# Shaping a minibinder for the antitoxin ParD4

The target is the antitoxin ParD4 from Pirellulaceae, or possibly one domain of it. Its binding site is largely helical, with aliphatic and aromatic side chains set among charged ones and a short loop partway along.

Target sequence: MSTDIPNSMEPFVQKMVNGRRYLNEQEVVTEGLRMLEARETLREEVAKGFASLDAGKGVPSEQVYSRAEKRIAEIERGEL

The binder is a miniprotein of 71 residues with four helices.

Starting sequence: SKTRLQRIQDRIAGNPLVASALGLTPEQVAEMTRLINEAVAAGDKRLIDFFLQVLGRLLRESEEEARRRRQ

This is the structural model for those sequences.
């Protein structure tokens, strides 16, 4: 069962197809759903993390920032 | 001007090797960048702190994986 594109979205969807960024309307909808799925999956992980933080497991922010900058620099230099 | 969290996320997003080493797909990187930017724009400190803890976990897992490779 396919979902009709709302009338308010038709001009945008048609613009994407007419601009050749997407092959057809189905591809625009599919990409939108994939992006929504990625967003909702991340939101679920966020909610699980909030439950853990409410249990008092947070790490001091400066420690996390410093470790992030150090680790990223190591990776950027090819060290792992 | 960007916050420290946003600058870190931009470095992750701008280098596929960094994103991959943290176990993130390109789609996850893009979504995480967007959500962090939205949380900062809204001044949502609790959500910002949450993303910082997610980052901390990703870093710990990446460091553990690197240590295993050296042994």
């Amino acid at each position: 069962m396919s979902t009709d594109i709302p009338n308010s979205m038709e001009p945008f969807v048609q613009k994407m197809v007419n601009g050749r960024r997407y092959l057809n309307e189905q591809e625009v909808v599919t990409e939108g759903l994939r992006m929504l799925e990625a967003r909702e999956t991340l939101r679920e992980e966020v909610a699980k993390g909030f439950a853990s933080l409410d249990a008092g497991k947070g790490v001091p922010s400066e420690q996390v920032y410093s470790r992030a900058e150090k680790r990223i620099a190591e990776i950027e230099r090819g060290e792992l | 001007s960007k916050t420290r969290l946003q600058r870190i996320q931009d470095r992750i997003a701008g280098n596929p090797l960094v994103a991959s080493a943290l176990g993130l797909t390109p789609e996850q990187v893009a979504e995480m960048t967007r959500l962090i930017n939205e949380a900062v724009a809204a001044g949502d400190k609790r959500l910002i702190d949450f993303f910082l803890q997610v980052l901390g976990r990703l870093l710990r897992e990446s460091e553990e994986e690197a240590r295993r490779r050296r042994q």

All structures and effects described here are computational predictions, and none has been confirmed by experiment. Each variant makes one substitution in the template, the best design so far, and is compared with it. A substitution is carried forward only when its variant becomes the new template.

## 1. Q53E

Gln53, in binder helix 4, rests against the target's Leu53 and Val59. Replacing it with glutamate is expected to make little difference. The charged side chain keeps the Leu53 contact and gives up Val59, apparently at little cost.

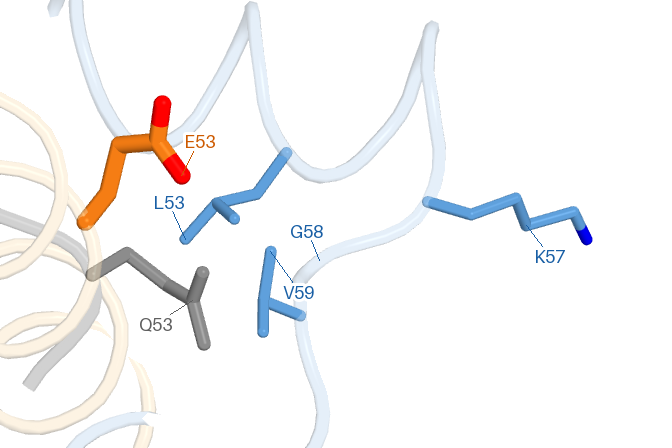
Q53E beside target Leu53 and Val59, with the old side chain in gray, the new one in orange and target residues in blue. Throughout, dashed lines are the polar contacts of just the one model drawn; only those that persist from model to model count as bonds in the text.

## 2. A21G

In binder helix 2, the methyl group of Ala21 meets target Ile75. Removing it by a change to glycine is predicted to be neutral. Gly21 only grazes Ile75, which suggests that this small contact contributes little.

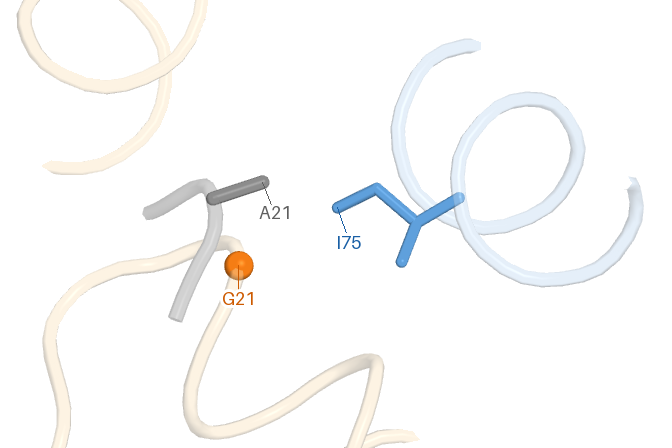
A21G next to target Ile75.

## 3. L52V

Leu52, in binder helix 4, lies against target Tyr65. Shortening it to valine is expected to help, and this variant becomes the template.

Val52 retains Tyr65 and also meets target Ser61 and Val64, while binder Arg4 gains a hydrogen bond to target Ser66. A smaller residue can thus touch more of its partner, perhaps because it lets the two helices settle together more closely.

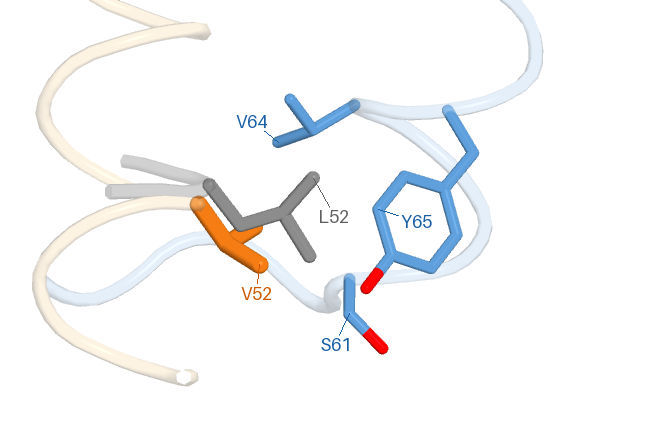
L52V with target Ser61, Val64 and Tyr65.

## 4. M32L

Met32, in binder helix 3, makes only glancing contact with target Leu42. Leucine in its place is expected neither to help nor to hurt. Its contact with Leu42 is just as faint, so the exchange of hydrophobic shapes probably buries little new surface.

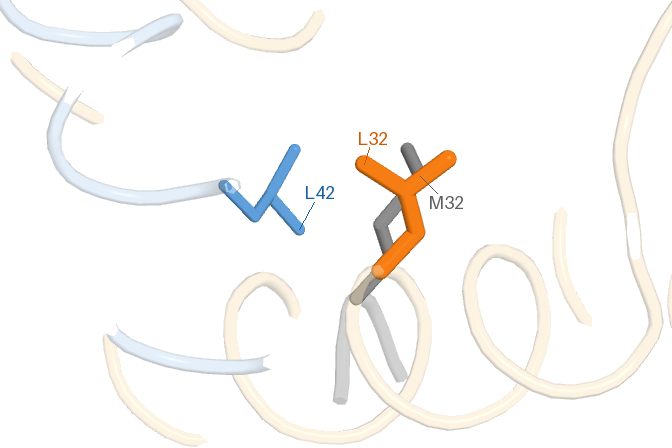
M32L near target Leu42.

## 5. N15F

Asn15 sits in the loop between binder helices 1 and 2, just brushing target Glu76. Substituting phenylalanine is expected to hurt badly. The complex can no longer be modelled with confidence, so there are no reliable contacts to explain the loss. One possibility is that the loop cannot accommodate a large ring in place of a small polar group.

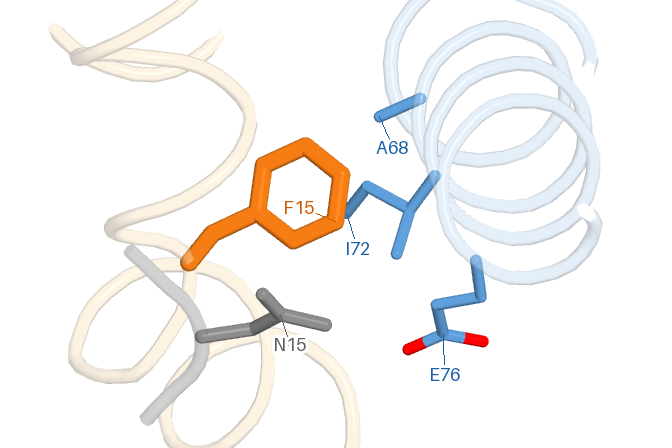
N15F laid onto the template's pose, with target Ala68, Ile72 and Glu76.

## 6. V18F

Val18, in binder helix 2, nestles against the target's Ile72 and Ile75. Phenylalanine here is expected to hurt severely, and the binder's placement becomes uncertain. Although the patch is hydrophobic, a broad, rigid ring may not fit the space that valine occupies.

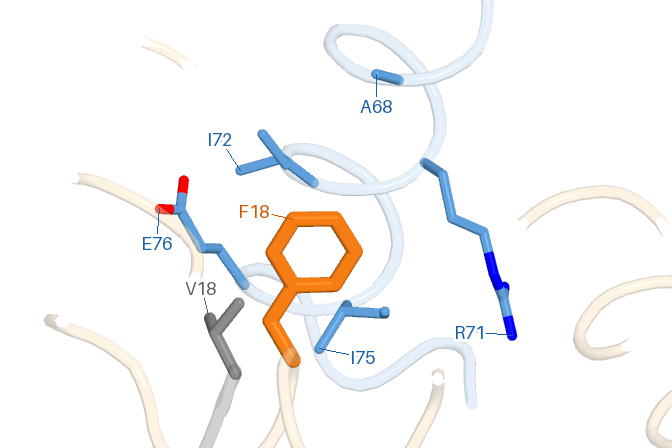
V18F among target Ala68, Arg71, Ile72, Ile75 and Glu76.

## 7. L5T

Leu5, in binder helix 1, leans on target Tyr65. The change to threonine is expected to hurt.

Thr5 still touches Tyr65 and adds a hydrogen bond to it. Elsewhere, binder Val54 gains target Val46, but binder Arg46 loses target Phe50 and the binder's own Phe50 loses target Gly49. The hydrogen bond probably fails to repay the loss of leucine's nonpolar surface, since polar groups must give up water to pair with each other.

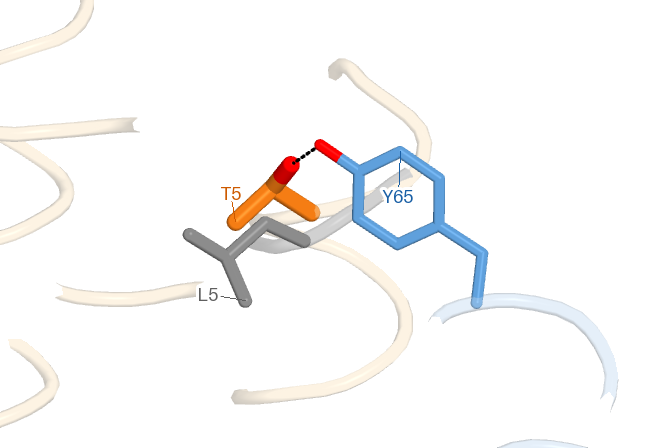
L5T beside target Tyr65.

## 8. L17F

Leu17, in binder helix 2, contacts target Ile75. No appreciable effect is expected from enlarging it to phenylalanine. The ring hardly reaches Ile75. Binder Phe50 gains target Leu42 and loses Gly49, while binder Glu31 loses Leu42, so the added bulk seems to shuffle contacts without improving the fit.

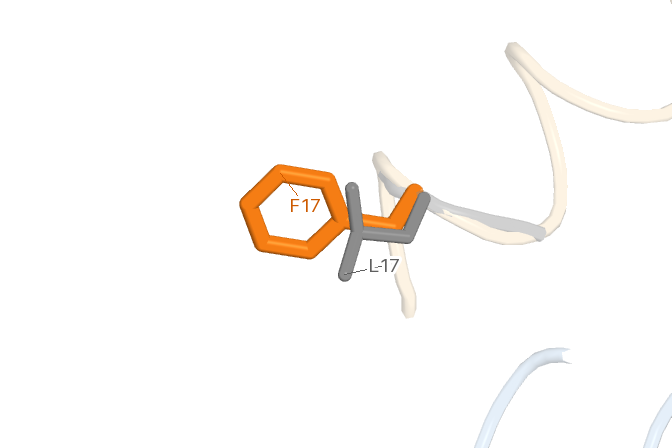
L17F with the template binder laid onto the new pose and no target residue close enough to draw.

## 9. F51Y

Phe51, in binder helix 4, has no consistent target contact in this template. Adding a hydroxyl to make tyrosine is predicted to change little. Tyr51 meets target Val46, and binder Gln53 gains contact with target Val59. These contacts do not explain why no benefit follows.

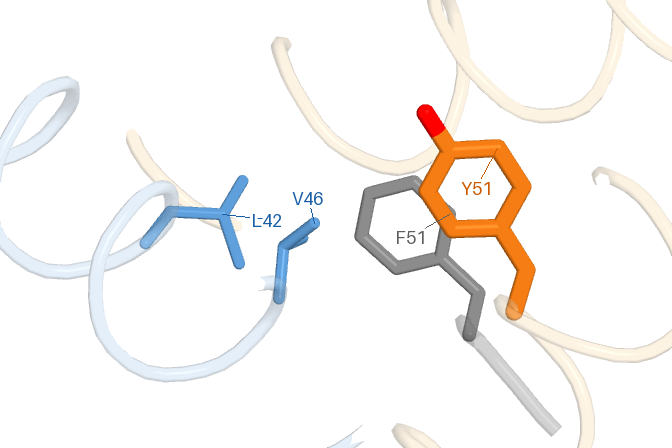
F51Y with target Leu42 and Val46.

## 10. A21S

Binder Ala21, which touches target Ile75 from helix 2, now becomes serine. The expected effect is neutral. Ser21 keeps the contact, probably because it is close to alanine in size.

Farther away, binder Leu47 and Phe51 gain target Arg39 and Leu42, respectively, and binder Arg34 is no longer near the like charge of Arg39. Binder Arg46 and Phe50 lose target Phe50 and Gly49, respectively, which may offset those changes.

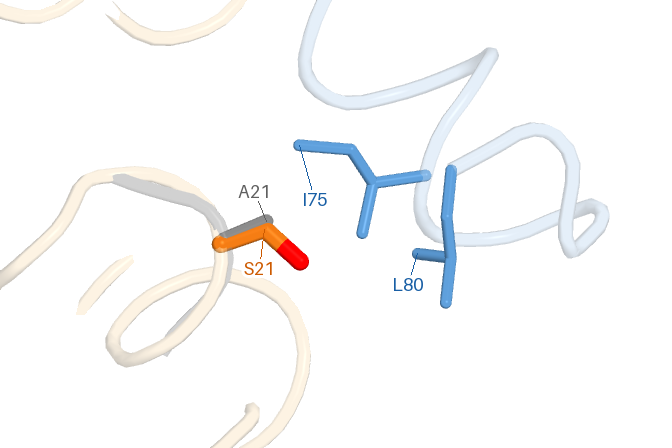
A21S with the template binder laid onto the new pose, near target Ile75 and Leu80.

## 11. F50A

The binder's Phe50, in helix 4, spreads across target Glu45, Val46, Gly49 and Phe50. Cutting it back to alanine is expected to help greatly. The variant becomes the template, now carrying both L52V and F50A.

Ala50 touches only target Phe50. In binder helix 3, Glu27 gains contact with target Arg34 and Gln28 with target Ala38. There are apparent costs too: Glu27 approaches the like charge of target Glu31, and binder Arg4 loses its hydrogen bond to target Ser66. A plausible reading is that the ring, for all its contacts, acts as a wedge, and that removing it lets the surrounding surface seat better.

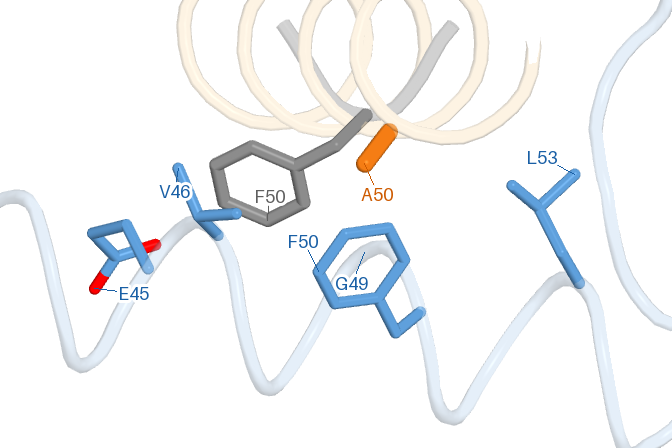
F50A facing target Glu45, Val46, Gly49, Phe50 and Leu53.

## 12. R60K

Arg60, in binder helix 4, lies just within reach of target Arg67. Lysine is expected to serve about equally well. It keeps both the positive charge and the marginal contact, which may be why. Binder Leu35 and Phe51 lose target Leu42 without evident penalty.

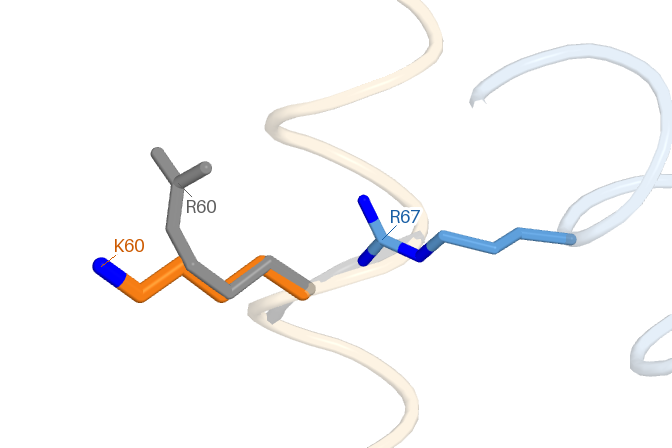
R60K near target Arg67.

## 13. S62V

Ser62, in binder helix 4, forms a hydrogen bond with target Arg71. Exchanging it for valine leaves the prediction about level. Val62 finds no stable partner, and binder Glu63 loses its salt bridge to target Arg67, while binder Ile12 gains target Ile72. Either the polar links are worth little or the new packing compensates for them.

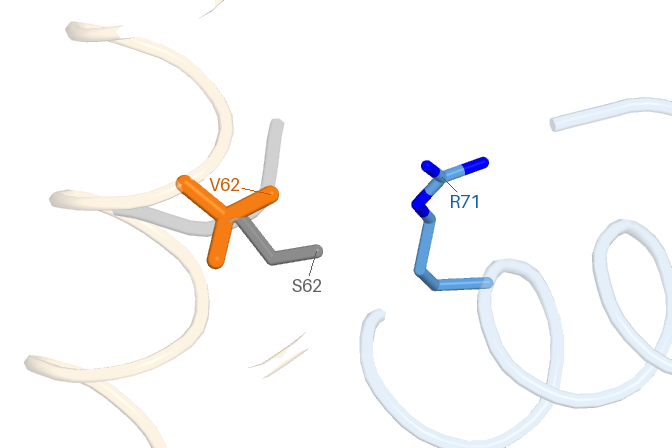
S62V beside target Arg71.

## 14. G56A

Gly56, in binder helix 4, scarcely touches target Val64. Alanine is expected to bring neither gain nor loss. Its methyl group fits against target Val59 and Val64, and binder Arg4 regains the hydrogen bond to target Ser66. There appears to be room for a methyl here, but little reward for adding one.

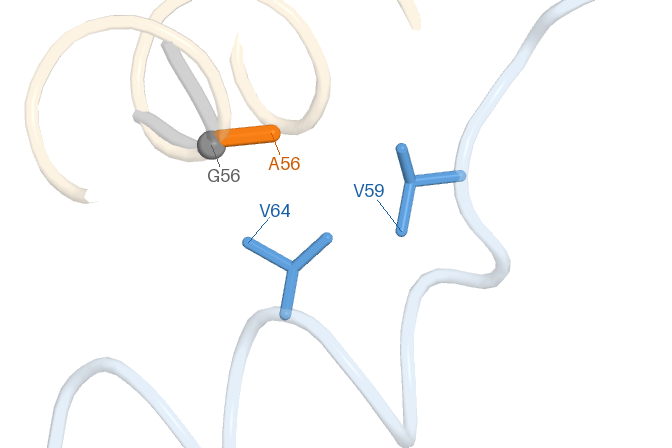
G56A with target Val59 and Val64.

## 15. R60Q

Binder Arg60, at the fringe of target Arg67, is replaced by uncharged glutamine. This helix 4 substitution is predicted to have little effect. Gln60 also only skims Arg67. Taken with the lysine variant, this suggests that any repulsion between the two positive charges is minor.

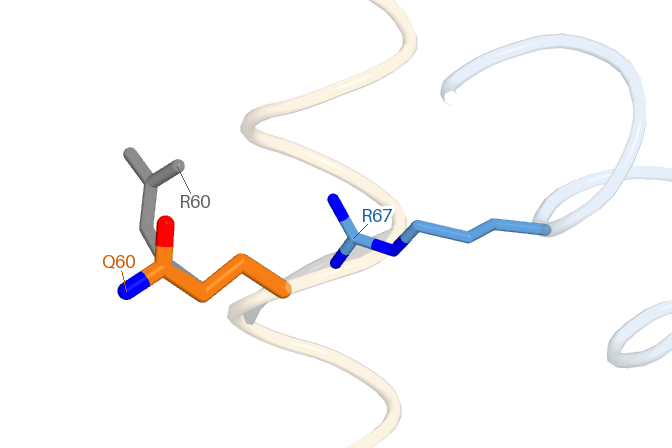
R60Q near target Arg67.

## 16. A66G

Ala66, toward the end of binder helix 4, lightly brushes target Arg71 and Leu80. The change to glycine is expected to be neutral. Both contacts stay faint, and binder Arg70 comes near the like charge of Arg71. Glycine generally destabilizes helices, but this position may be too peripheral for the interface to be affected.

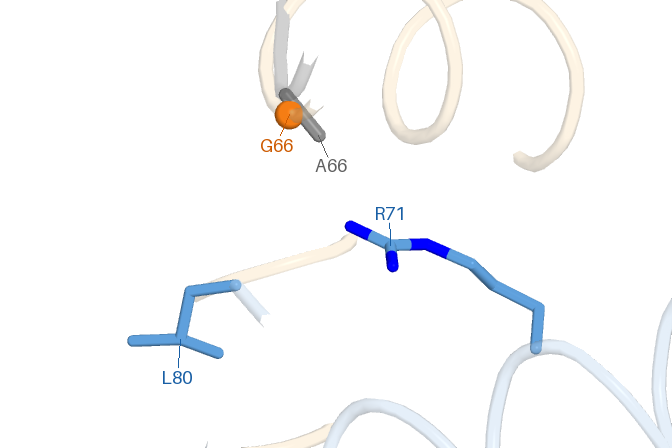
A66G with target Arg71 and Leu80.

## 17. S62E

Glutamate replaces binder Ser62, the helix 4 residue that hydrogen bonds to target Arg71. It is expected neither to help nor to hurt.

Glu62 lies against Arg71 and forms a salt bridge with it. Binder Ile12 gains target Ile72, while binder Arg70 approaches the positive Arg71. Salt bridges compete with hydration and often yield little net energy, which may be why serine, valine and glutamate fare alike here.

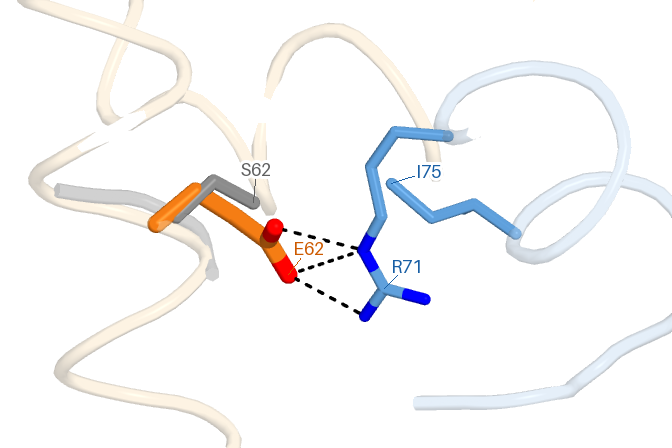
S62E with target Arg71 and Ile75.

## 18. V18M

Binder Val18, set against target Ile72 and Ile75 from helix 2, becomes methionine. Little change is expected. Met18 keeps both isoleucines and extends to target Glu76, while binder Leu55 loses target Ala68. Its flexible chain can probably adapt to a space that the rigid phenylalanine ring cannot.

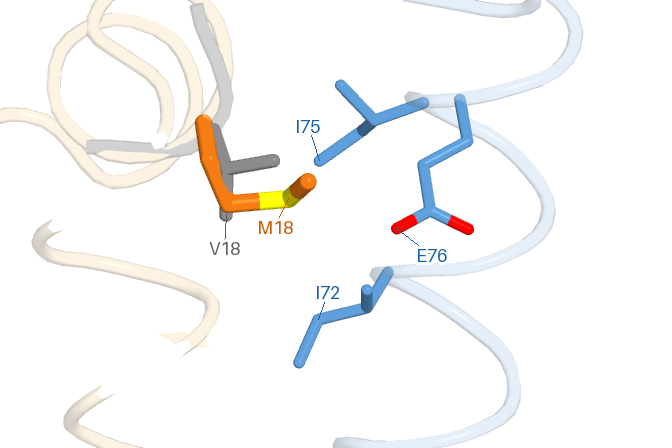
V18M against target Ile72, Ile75 and Glu76.

## 19. F51Y

In the current template, Phe51 of binder helix 4 contacts target Leu42 and Val46. Tyrosine is expected to be neutral in this setting as well.

Tyr51 retains only a slight touch on Leu42. Binder Arg4 gains a hydrogen bond to target Ser66, binder Glu31 shifts from target Leu42 to Ala38, and binder Leu55 and Arg57 lose target Ala68 and Lys48, respectively. These scattered changes offer no clear explanation of the result.

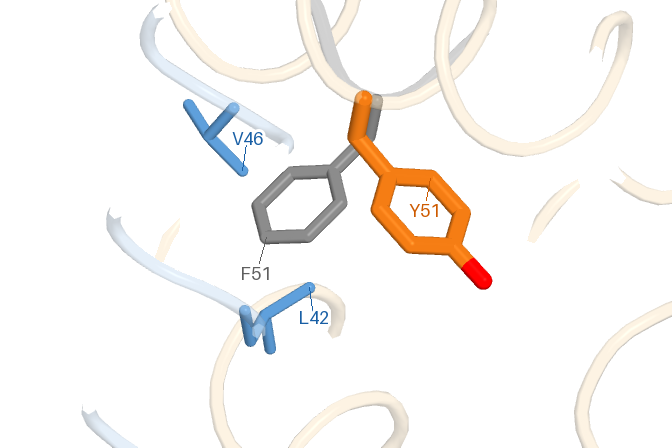
F51Y near target Leu42 and Val46.

## What ParD4 wants from a binder

The best design carries L52V and F50A, and its predicted interface is confident and far better than that of the starting design.

Final sequence: SKTRLQRIQDRIAGNPLVASALGLTPEQVAEMTRLINEAVAAGDKRLIDAFVQVLGRLLRESEEEARRRRQ

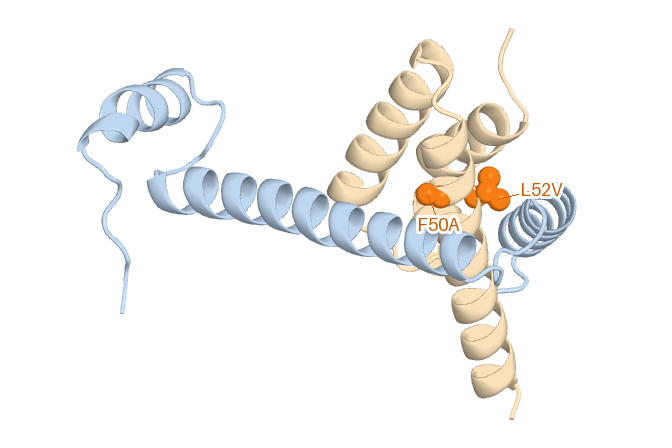
The final complex, with the target in pale blue, the binder in pale orange and the side chains from L52V and F50A as orange spheres.

The predictions favor a long, mostly nonpolar interface with compact side chains at two positions in binder helix 4: alanine at 50, facing target Phe50, and valine at 52, facing target Ser61, Val64 and Tyr65. Around them, binder Phe51, Val54, Leu55 and Leu59 cover target Leu42, Val46, Val64 and Ala68, and helix 3 adds further packing on Leu42.

In binder helix 1, position 5 favors hydrophobic leucine over threonine against target Tyr65. In helix 2, position 18 accepts compact valine or flexible methionine against target Ile72 and Ile75.

Modelled salt bridges accompany this packing, including those from binder Arg4 to target Glu62 and Glu69, Arg11 to target Glu76, Arg46 to target Asp54 and Arg57 to target Glu45. No variant tests these binder residues directly. Binder positions 17, 21, 32, 51, 53, 56, 60, 62 and 66 tolerate the substitutions tried, without clear gain.

The predictions argue against phenylalanine at binder positions 15, 18 and 50, and against trading the leucine at position 5 for a small polar residue. They favor side chains sized to let the helices fit together, and an extra contact or salt bridge does not by itself promise a better design.